# Point mutations in a nanobody against a B30.2/SPRY domain

The starting design was a 124-residue nanobody (VHH), modelled against a B30.2/SPRY domain-containing protein from Euteleosteomorpha.

Target sequence: MLMLHRTGNKQSRDERKEITAELNREFRAGQYKSSLLSVLQLEEIAEMKEKLPKMVARVELRRVQSYAVDVTLDPDTANVYLVLSDDGKQVHDTYVEKNLPYNSERFYYTAAVLGKESFSSGRFYFEVQVEGKSEWTLGVARESINRRQDITPSPADGFWTVGLGNGNKYKAGPDVALSLQSAPKKVGVFVDYEDGLVSFYDVDTAAHIYSFTGCSFTEKLYPYFSPGLEDDGLNSAPLIITPIN

Starting nanobody: ELQLVESGGGLVQAGGSLTVSCAASGRTSRILVMGWSRQAPGKERELVAGITKRGKTDYADSVKGRFTISRDNAKNTLYLQMNSLKPEDTAMYYCAAGYGRPVKGNFASRLDYWGQGTQVTVSG

Predicted complex (target, then binder):
Amino acid sequence: MLMLHRTGNKQSRDERKEITAELNREFRAGQYKSSLLSVLQLEEIAEMKEKLPKMVARVELRRVQSYAVDVTLDPDTANVYLVLSDDGKQVHDTYVEKNLPYNSERFYYTAAVLGKESFSSGRFYFEVQVEGKSEWTLGVARESINRRQDITPSPADGFWTVGLGNGNKYKAGPDVALSLQSAPKKVGVFVDYEDGLVSFYDVDTAAHIYSFTGCSFTEKLYPYFSPGLEDDGLNSAPLIITPIN
Amino acid sequence: ELQLVESGGGLVQAGGSLTVSCAASGRTSRILVMGWSRQAPGKERELVAGITKRGKTDYADSVKGRFTISRDNAKNTLYLQMNSLKPEDTAMYYCAAGYGRPVKGNFASRLDYWGQGTQVTVSG
């Protein structure tokens, strides 16, 4: 759609001009309400108002997807109750402890694991399937996070995450309750290191879930994954890092 | 903040029975391990019994067969049923809890939060 591309290129000034033009069109349509043409124009305007935000969201999602990176889970950081797939792309919790030697990089309390590659500049993006899970937390964490104590993930402690708890309670960090239109099956994570931005998307609907803004990044950032406790099989489905080609 | 409050201690005759309990409040939904430790005068604190959220238990040899640990996850309450009590069981009994799962069967290493204790005295 030619109109969509043009409206997406200029920010608030173009939006205000477009809104003003739309209001003028609606005013004229109201003056000619008895006209068959005026009624059809009002219906067309309403249809465009519904479609345009969805189209913009799809374009924005495609833009952040262009920064996709290959994320592989780091078994050296994984809590001993977690099972990682051989390809390093899936993680789930079990109630059976692995007999592993001590490792200072390992999460000792939280059922969590980091990605192998870290980032200290630029923009990057990855996607995680969360389908079938009643609990999960994912996002990014700074290198210096505490792995030896139970900490609720928060920006103050170096976590920028979105999660699901108790099957239906979505949160950004510990304090921001999220009201989502639908349960996401796949979550996209975008980071702009220089702008201090971490954004989350529902990949299937292109809906924006949440953004942390104004973040001060001074350390390496790692992808962060917690599949949540397996909960007697009710939450045994894995988190899956989906490929991006 | 997780808080633990014991109750049910007291004086009991040797061979008798007593139940101590512990009410947890605060951030309780993620408690993965709970336990009872005791400290007699002049002695080191010892873990008496531990229990996981899924119900796996462990006991000190000195109380095995006489003491039963249980937890009610809905009420956030931990219990220790003590039977066939001996004078040697006289101690301050402490409730403990934590958010980590045991590693290599070691419950004590995960008991990070402690109550004030309740005194159990066994006479005779």

All structures and binding outcomes described here were computed, and none has been measured. Residues are numbered sequentially along each chain, without an antibody numbering scheme.

All three of the binder's complementarity-determining regions (CDRs) met the target. In CDR1, Arg27 and Arg30 formed salt bridges with target Asp150 and Glu135, respectively, and Leu32 lay against target Leu229. In CDR2, Arg54 paired with target Glu230 and Asp232. CDR3 spanned a surface that included target Tyr81, Asp93, Glu97 and Tyr109. Each mutation was made in the best binder so far, called the parent.

1. The predicted effect of p.Arg54Ile in CDR2 on binding, judged against the starting design, was an improvement. Isoleucine gave up arginine's salt bridges to target Glu230 and Asp232, but stayed against target Tyr95 and also reached Val96. Elsewhere, binder Arg30 and Leu32 gained packing contacts while CDR3 lost some hydrogen bonds. A compact hydrophobic side chain apparently suited this patch better than a long, charged one. This variant became the parent.

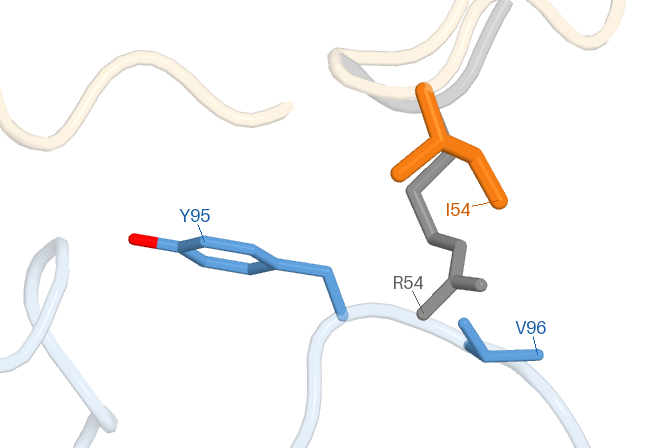
The p.Arg54Ile site beside target Tyr95 and Val96, with the old binder laid onto the new pose, the old side chain gray, the new one orange and target residues blue. Each close-up shows one of several predicted models, with close polar atoms joined by dashes; the text goes by what most predictions agree on, which may be fewer bonds.

2. Consider p.Pro102Met in CDR3, which was predicted to worsen binding. Both residues made a backbone hydrogen bond to target Tyr81, so the contacts did not explain the decline. Proline restricts backbone rotation and may have helped hold the loop in shape. The parent was kept.

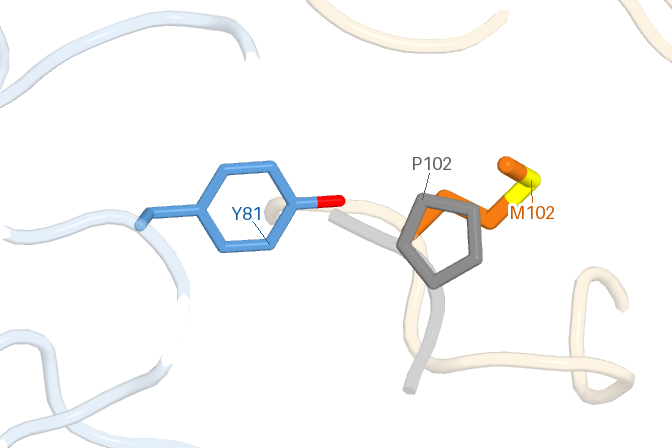
The p.Pro102Met site beside target Tyr81.

3. The p.Arg101Ser variant, altered in CDR3 and modelled with the target, was seemingly a far weaker binder than the parent. Arginine had rested against target Tyr81, formed a salt bridge with Asp93 and hydrogen-bonded to the backbone of Thr94. With serine, the binder could not be placed reliably. A short, neutral side chain presumably lacked the reach and charge for these interactions, and Arg101 was retained.

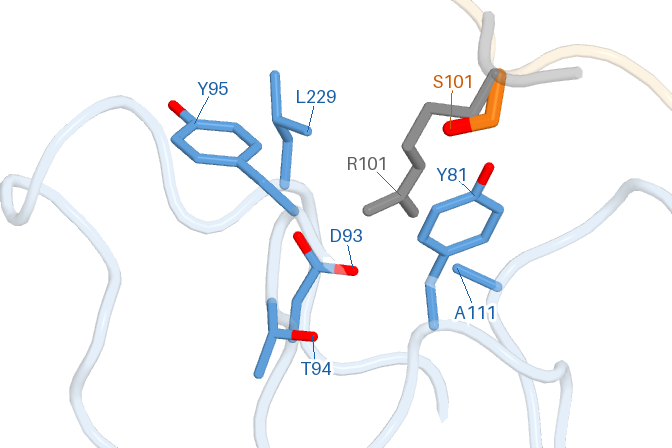
The p.Arg101Ser variant laid onto the parent's pose, near target Tyr81, Asp93 and Thr94.

4. The binder carrying p.Ile54Met underperformed the parent in predicted binding. Methionine kept the contact with target Tyr95 but lost Val96. Its CDR2 neighbours also suffered: Lys53 no longer lay against target Tyr95, and Lys56 lost a salt bridge to target Glu97. The flexible, unbranched side chain probably fitted less snugly than isoleucine, which was kept.

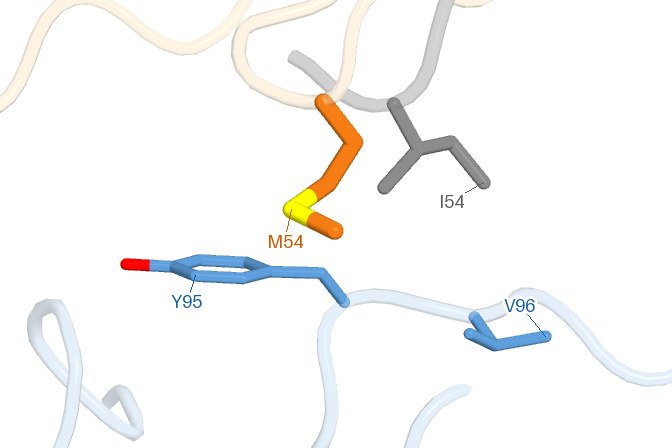
The p.Ile54Met site beside target Tyr95 and Val96.

5. The binder with p.Ile54Leu was expected to bind far less avidly than the parent. Isoleucine had contacted target Tyr95 and Val96, whereas leucine gave no dependable model of the complex and was discarded. The two are isomers, with isoleucine branching nearer the backbone. Together with the methionine result, this suggested that shape mattered here as well as hydrophobicity.

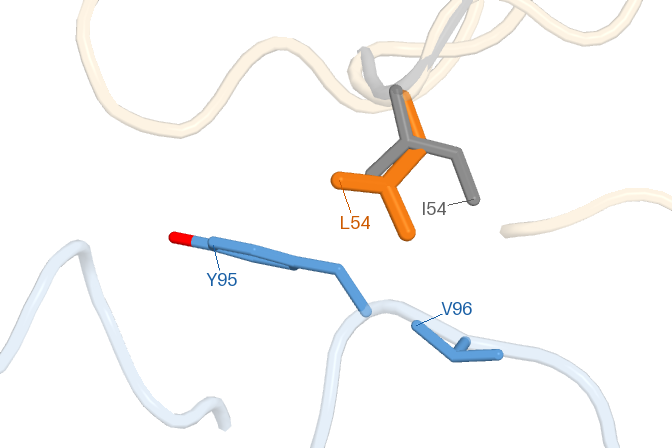
The p.Ile54Leu variant laid onto the parent's pose, near target Tyr95 and Val96.

6. The computed effect of p.Ser29Pro in CDR1, judged against the parent, was a reduction in binding. Serine had made no persistent target contact, and the variant's placement was uncertain, so contacts offered no explanation. Proline removes a backbone hydrogen-bond donor and may have distorted the loop next to binder Arg30. Serine was retained.

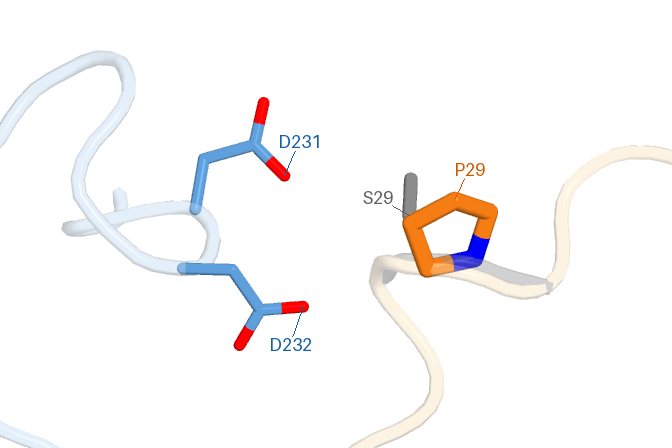
The p.Ser29Pro variant laid onto the parent's pose, near target Asp231 and Asp232.

7. Consider p.Arg101Gly, which was predicted to worsen binding greatly. Glycine had no side chain to take over arginine's contacts with target Tyr81, Asp93 and Thr94, and no reliable arrangement of the complex emerged. Extra flexibility in CDR3 may have contributed, but the similar result with serine pointed to the missing arginine. The parent was unchanged.

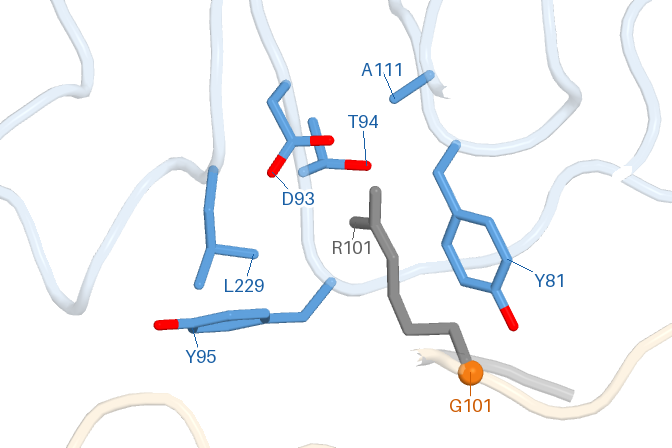
The p.Arg101Gly variant laid onto the parent's pose, near target Tyr81, Asp93 and Thr94.

8. The p.Arg30Ser variant, modelled in complex, appeared a far weaker binder than the parent. This CDR1 arginine had formed salt bridges with target Glu135 and Asp231 while lying against Leu229 and Asp231. The variant's position on the target was unresolved, plausibly because serine could neither span these acidic residues nor complement their charge. Arg30 stayed.

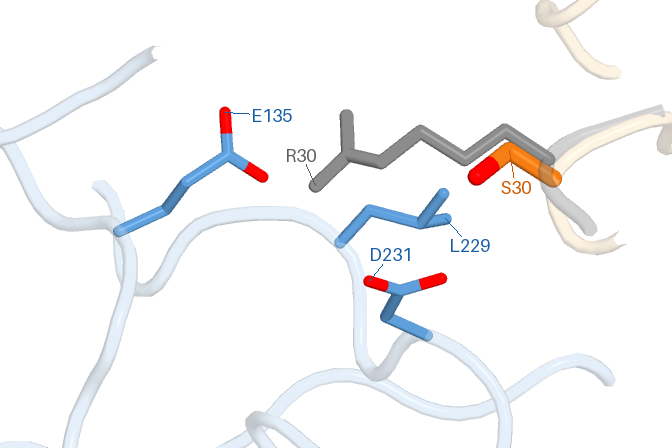
The p.Arg30Ser variant laid onto the parent's pose, near target Glu135, Leu229 and Asp231.

9. The binder carrying p.Leu32Phe in CDR1 far outperformed the parent in predicted binding. Leucine had touched target Tyr95 and Leu229, and phenylalanine kept only Tyr95. The gains appeared in CDR3, where Lys104 acquired hydrogen bonds to target Glu97 and Leu100, and Asn106 to target Tyr109. The aromatic ring may have fitted Tyr95 better and helped seat CDR3, although its own contacts did not explain so large a gain. This variant became the parent.

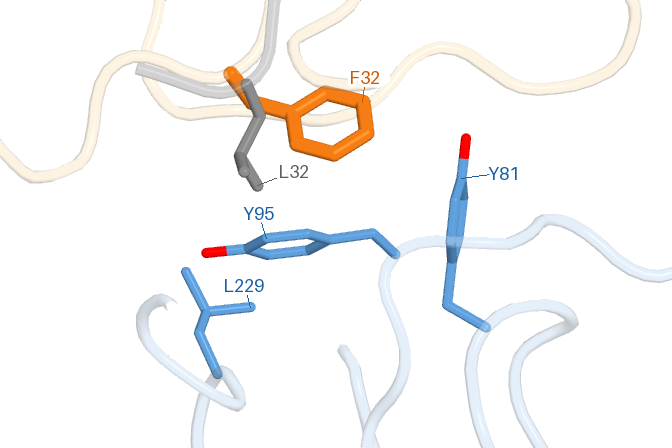
The p.Leu32Phe site beside target Tyr81, Tyr95 and Leu229.

10. The binder with p.Arg30Gly was expected to bind less avidly than the new parent. Arginine's salt bridges to target Glu135 and Asp231 gave way to hydrogen bonds from the glycine backbone to target Asp231 and Asp232. The binder shifted, gaining contacts through Ser29 and Arg101 but losing hydrogen bonds from Lys53, Pro102 and Lys104. The rearrangement apparently did not make up for the long, charged side chain, so the parent was kept.

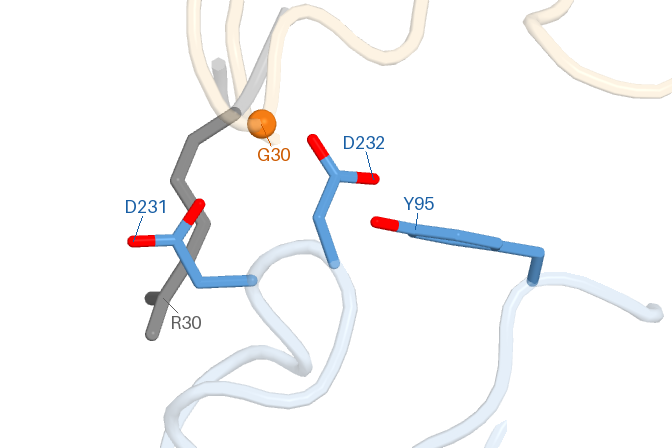
The p.Arg30Gly site near target Tyr95, Asp231 and Asp232, with the old binder laid onto the new pose.

11. The predicted effect of p.Arg101Val on binding, relative to the parent, was a large reduction. No trustworthy model of the complex was obtained. Valine offered hydrophobic surface, but presumably nothing to replace arginine's polar bonds to target Asp93 and Thr94. The mutation was dropped.

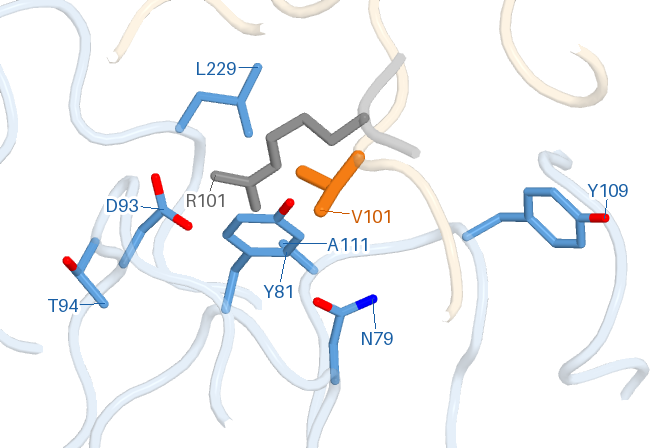
The p.Arg101Val site with target residues including Tyr81, Asp93 and Thr94.

12. Consider p.Arg101Tyr, which was computed to weaken binding sharply. Tyrosine nestled against target Tyr81, Asp93, Tyr95 and Leu229 and hydrogen-bonded to Asp93. However, the salt bridge and the bond to target Thr94 disappeared, as did hydrogen bonds from binder Lys53 and Lys104. Broader packing seemed a poor substitute for arginine's charged guanidinium group, and the parent stood.

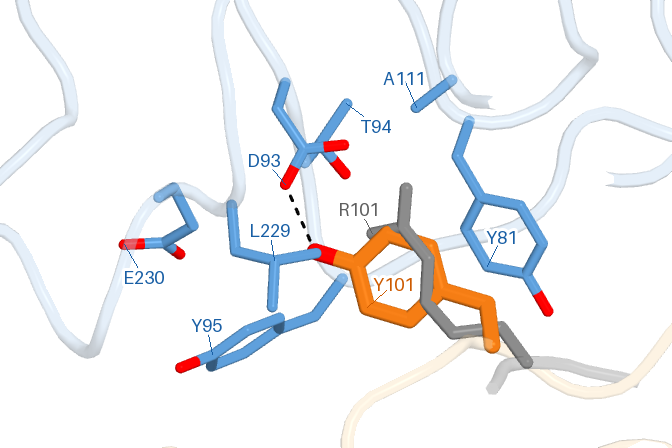
The p.Arg101Tyr site with target residues including Tyr81, Asp93, Thr94, Tyr95 and Leu229.

13. The p.Lys53Arg variant, altered in CDR2, was modelled as a weaker binder than the parent. Arginine preserved the packing against target Tyr95 and the salt bridge to Asp232, and added packing against that aspartate. Lysine's hydrogen bond to Tyr95 was lost, along with that from binder Asn106 to target Tyr109. Since the charge was conserved, geometry probably favored lysine, which was retained.

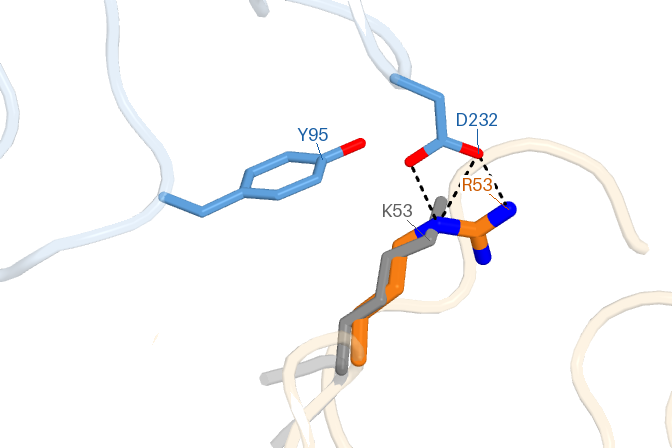
The p.Lys53Arg site beside target Tyr95 and Asp232.

14. The binder carrying p.Lys104Tyr in CDR3 outperformed the parent in predicted binding. The hydrogen bond from its backbone to target Glu97 survived, while lysine's bonds to target Asn99 and Leu100 were lost. Tyrosine instead hydrogen-bonded to the backbone of target Pro101 and settled against target Pro101, Tyr102 and Tyr108. Binder Val103 also gained contact with target Tyr81. An aromatic side chain with a polar tip seemed well suited to this ring-lined surface, and the mutation was kept.

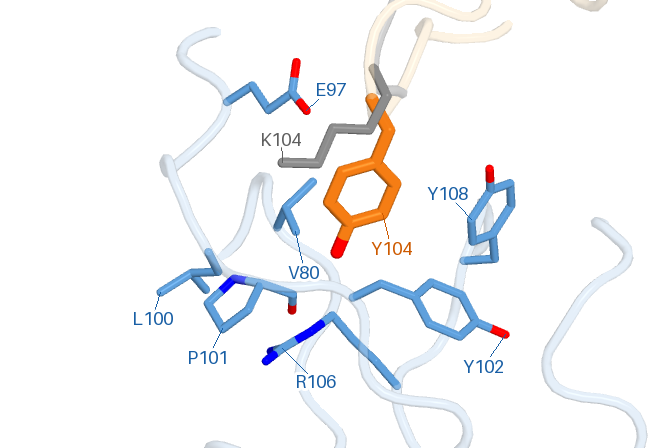
The p.Lys104Tyr site with target residues including Glu97, Leu100, Pro101, Tyr102 and Tyr108.

The best design of the series combined p.Leu32Phe, p.Arg54Ile and p.Lys104Tyr. Its interface was modelled with confidence, and its predicted binding was far better than that of the starting design.

Final nanobody: ELQLVESGGGLVQAGGSLTVSCAASGRTSRIFVMGWSRQAPGKERELVAGITKIGKTDYADSVKGRFTISRDNAKNTLYLQMNSLKPEDTAMYYCAAGYGRPVYGNFASRLDYWGQGTQVTVSG

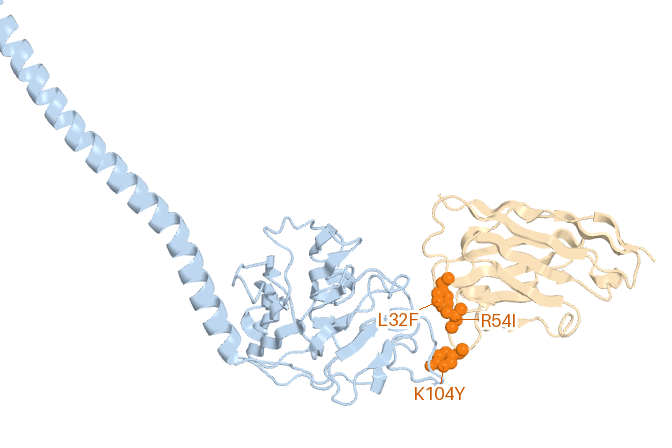
The whole final complex, with the target pale blue, the binder pale orange and the side chains from p.Leu32Phe, p.Arg54Ile and p.Lys104Tyr as orange spheres.

On this site, built mostly of loops, the predictions favored positive charges placed precisely against acidic residues. These were binder Arg101 at target Asp93, binder Arg30 at target Glu135 and Asp231, and binder Lys53 at target Asp232. Around the target's tyrosines they favored well-fitted hydrophobic or aromatic side chains: binder Phe32 and the β-branched Ile54 against target Tyr95, and binder Tyr104 against target Pro101, Tyr102 and Tyr108. They disfavored every tested replacement of binder Arg101 or Arg30, as well as proline at binder position 29 and methionine at 102, where loop shape may matter. Even conservative exchanges, such as leucine or methionine at binder position 54 and arginine at 53, were predicted to weaken binding.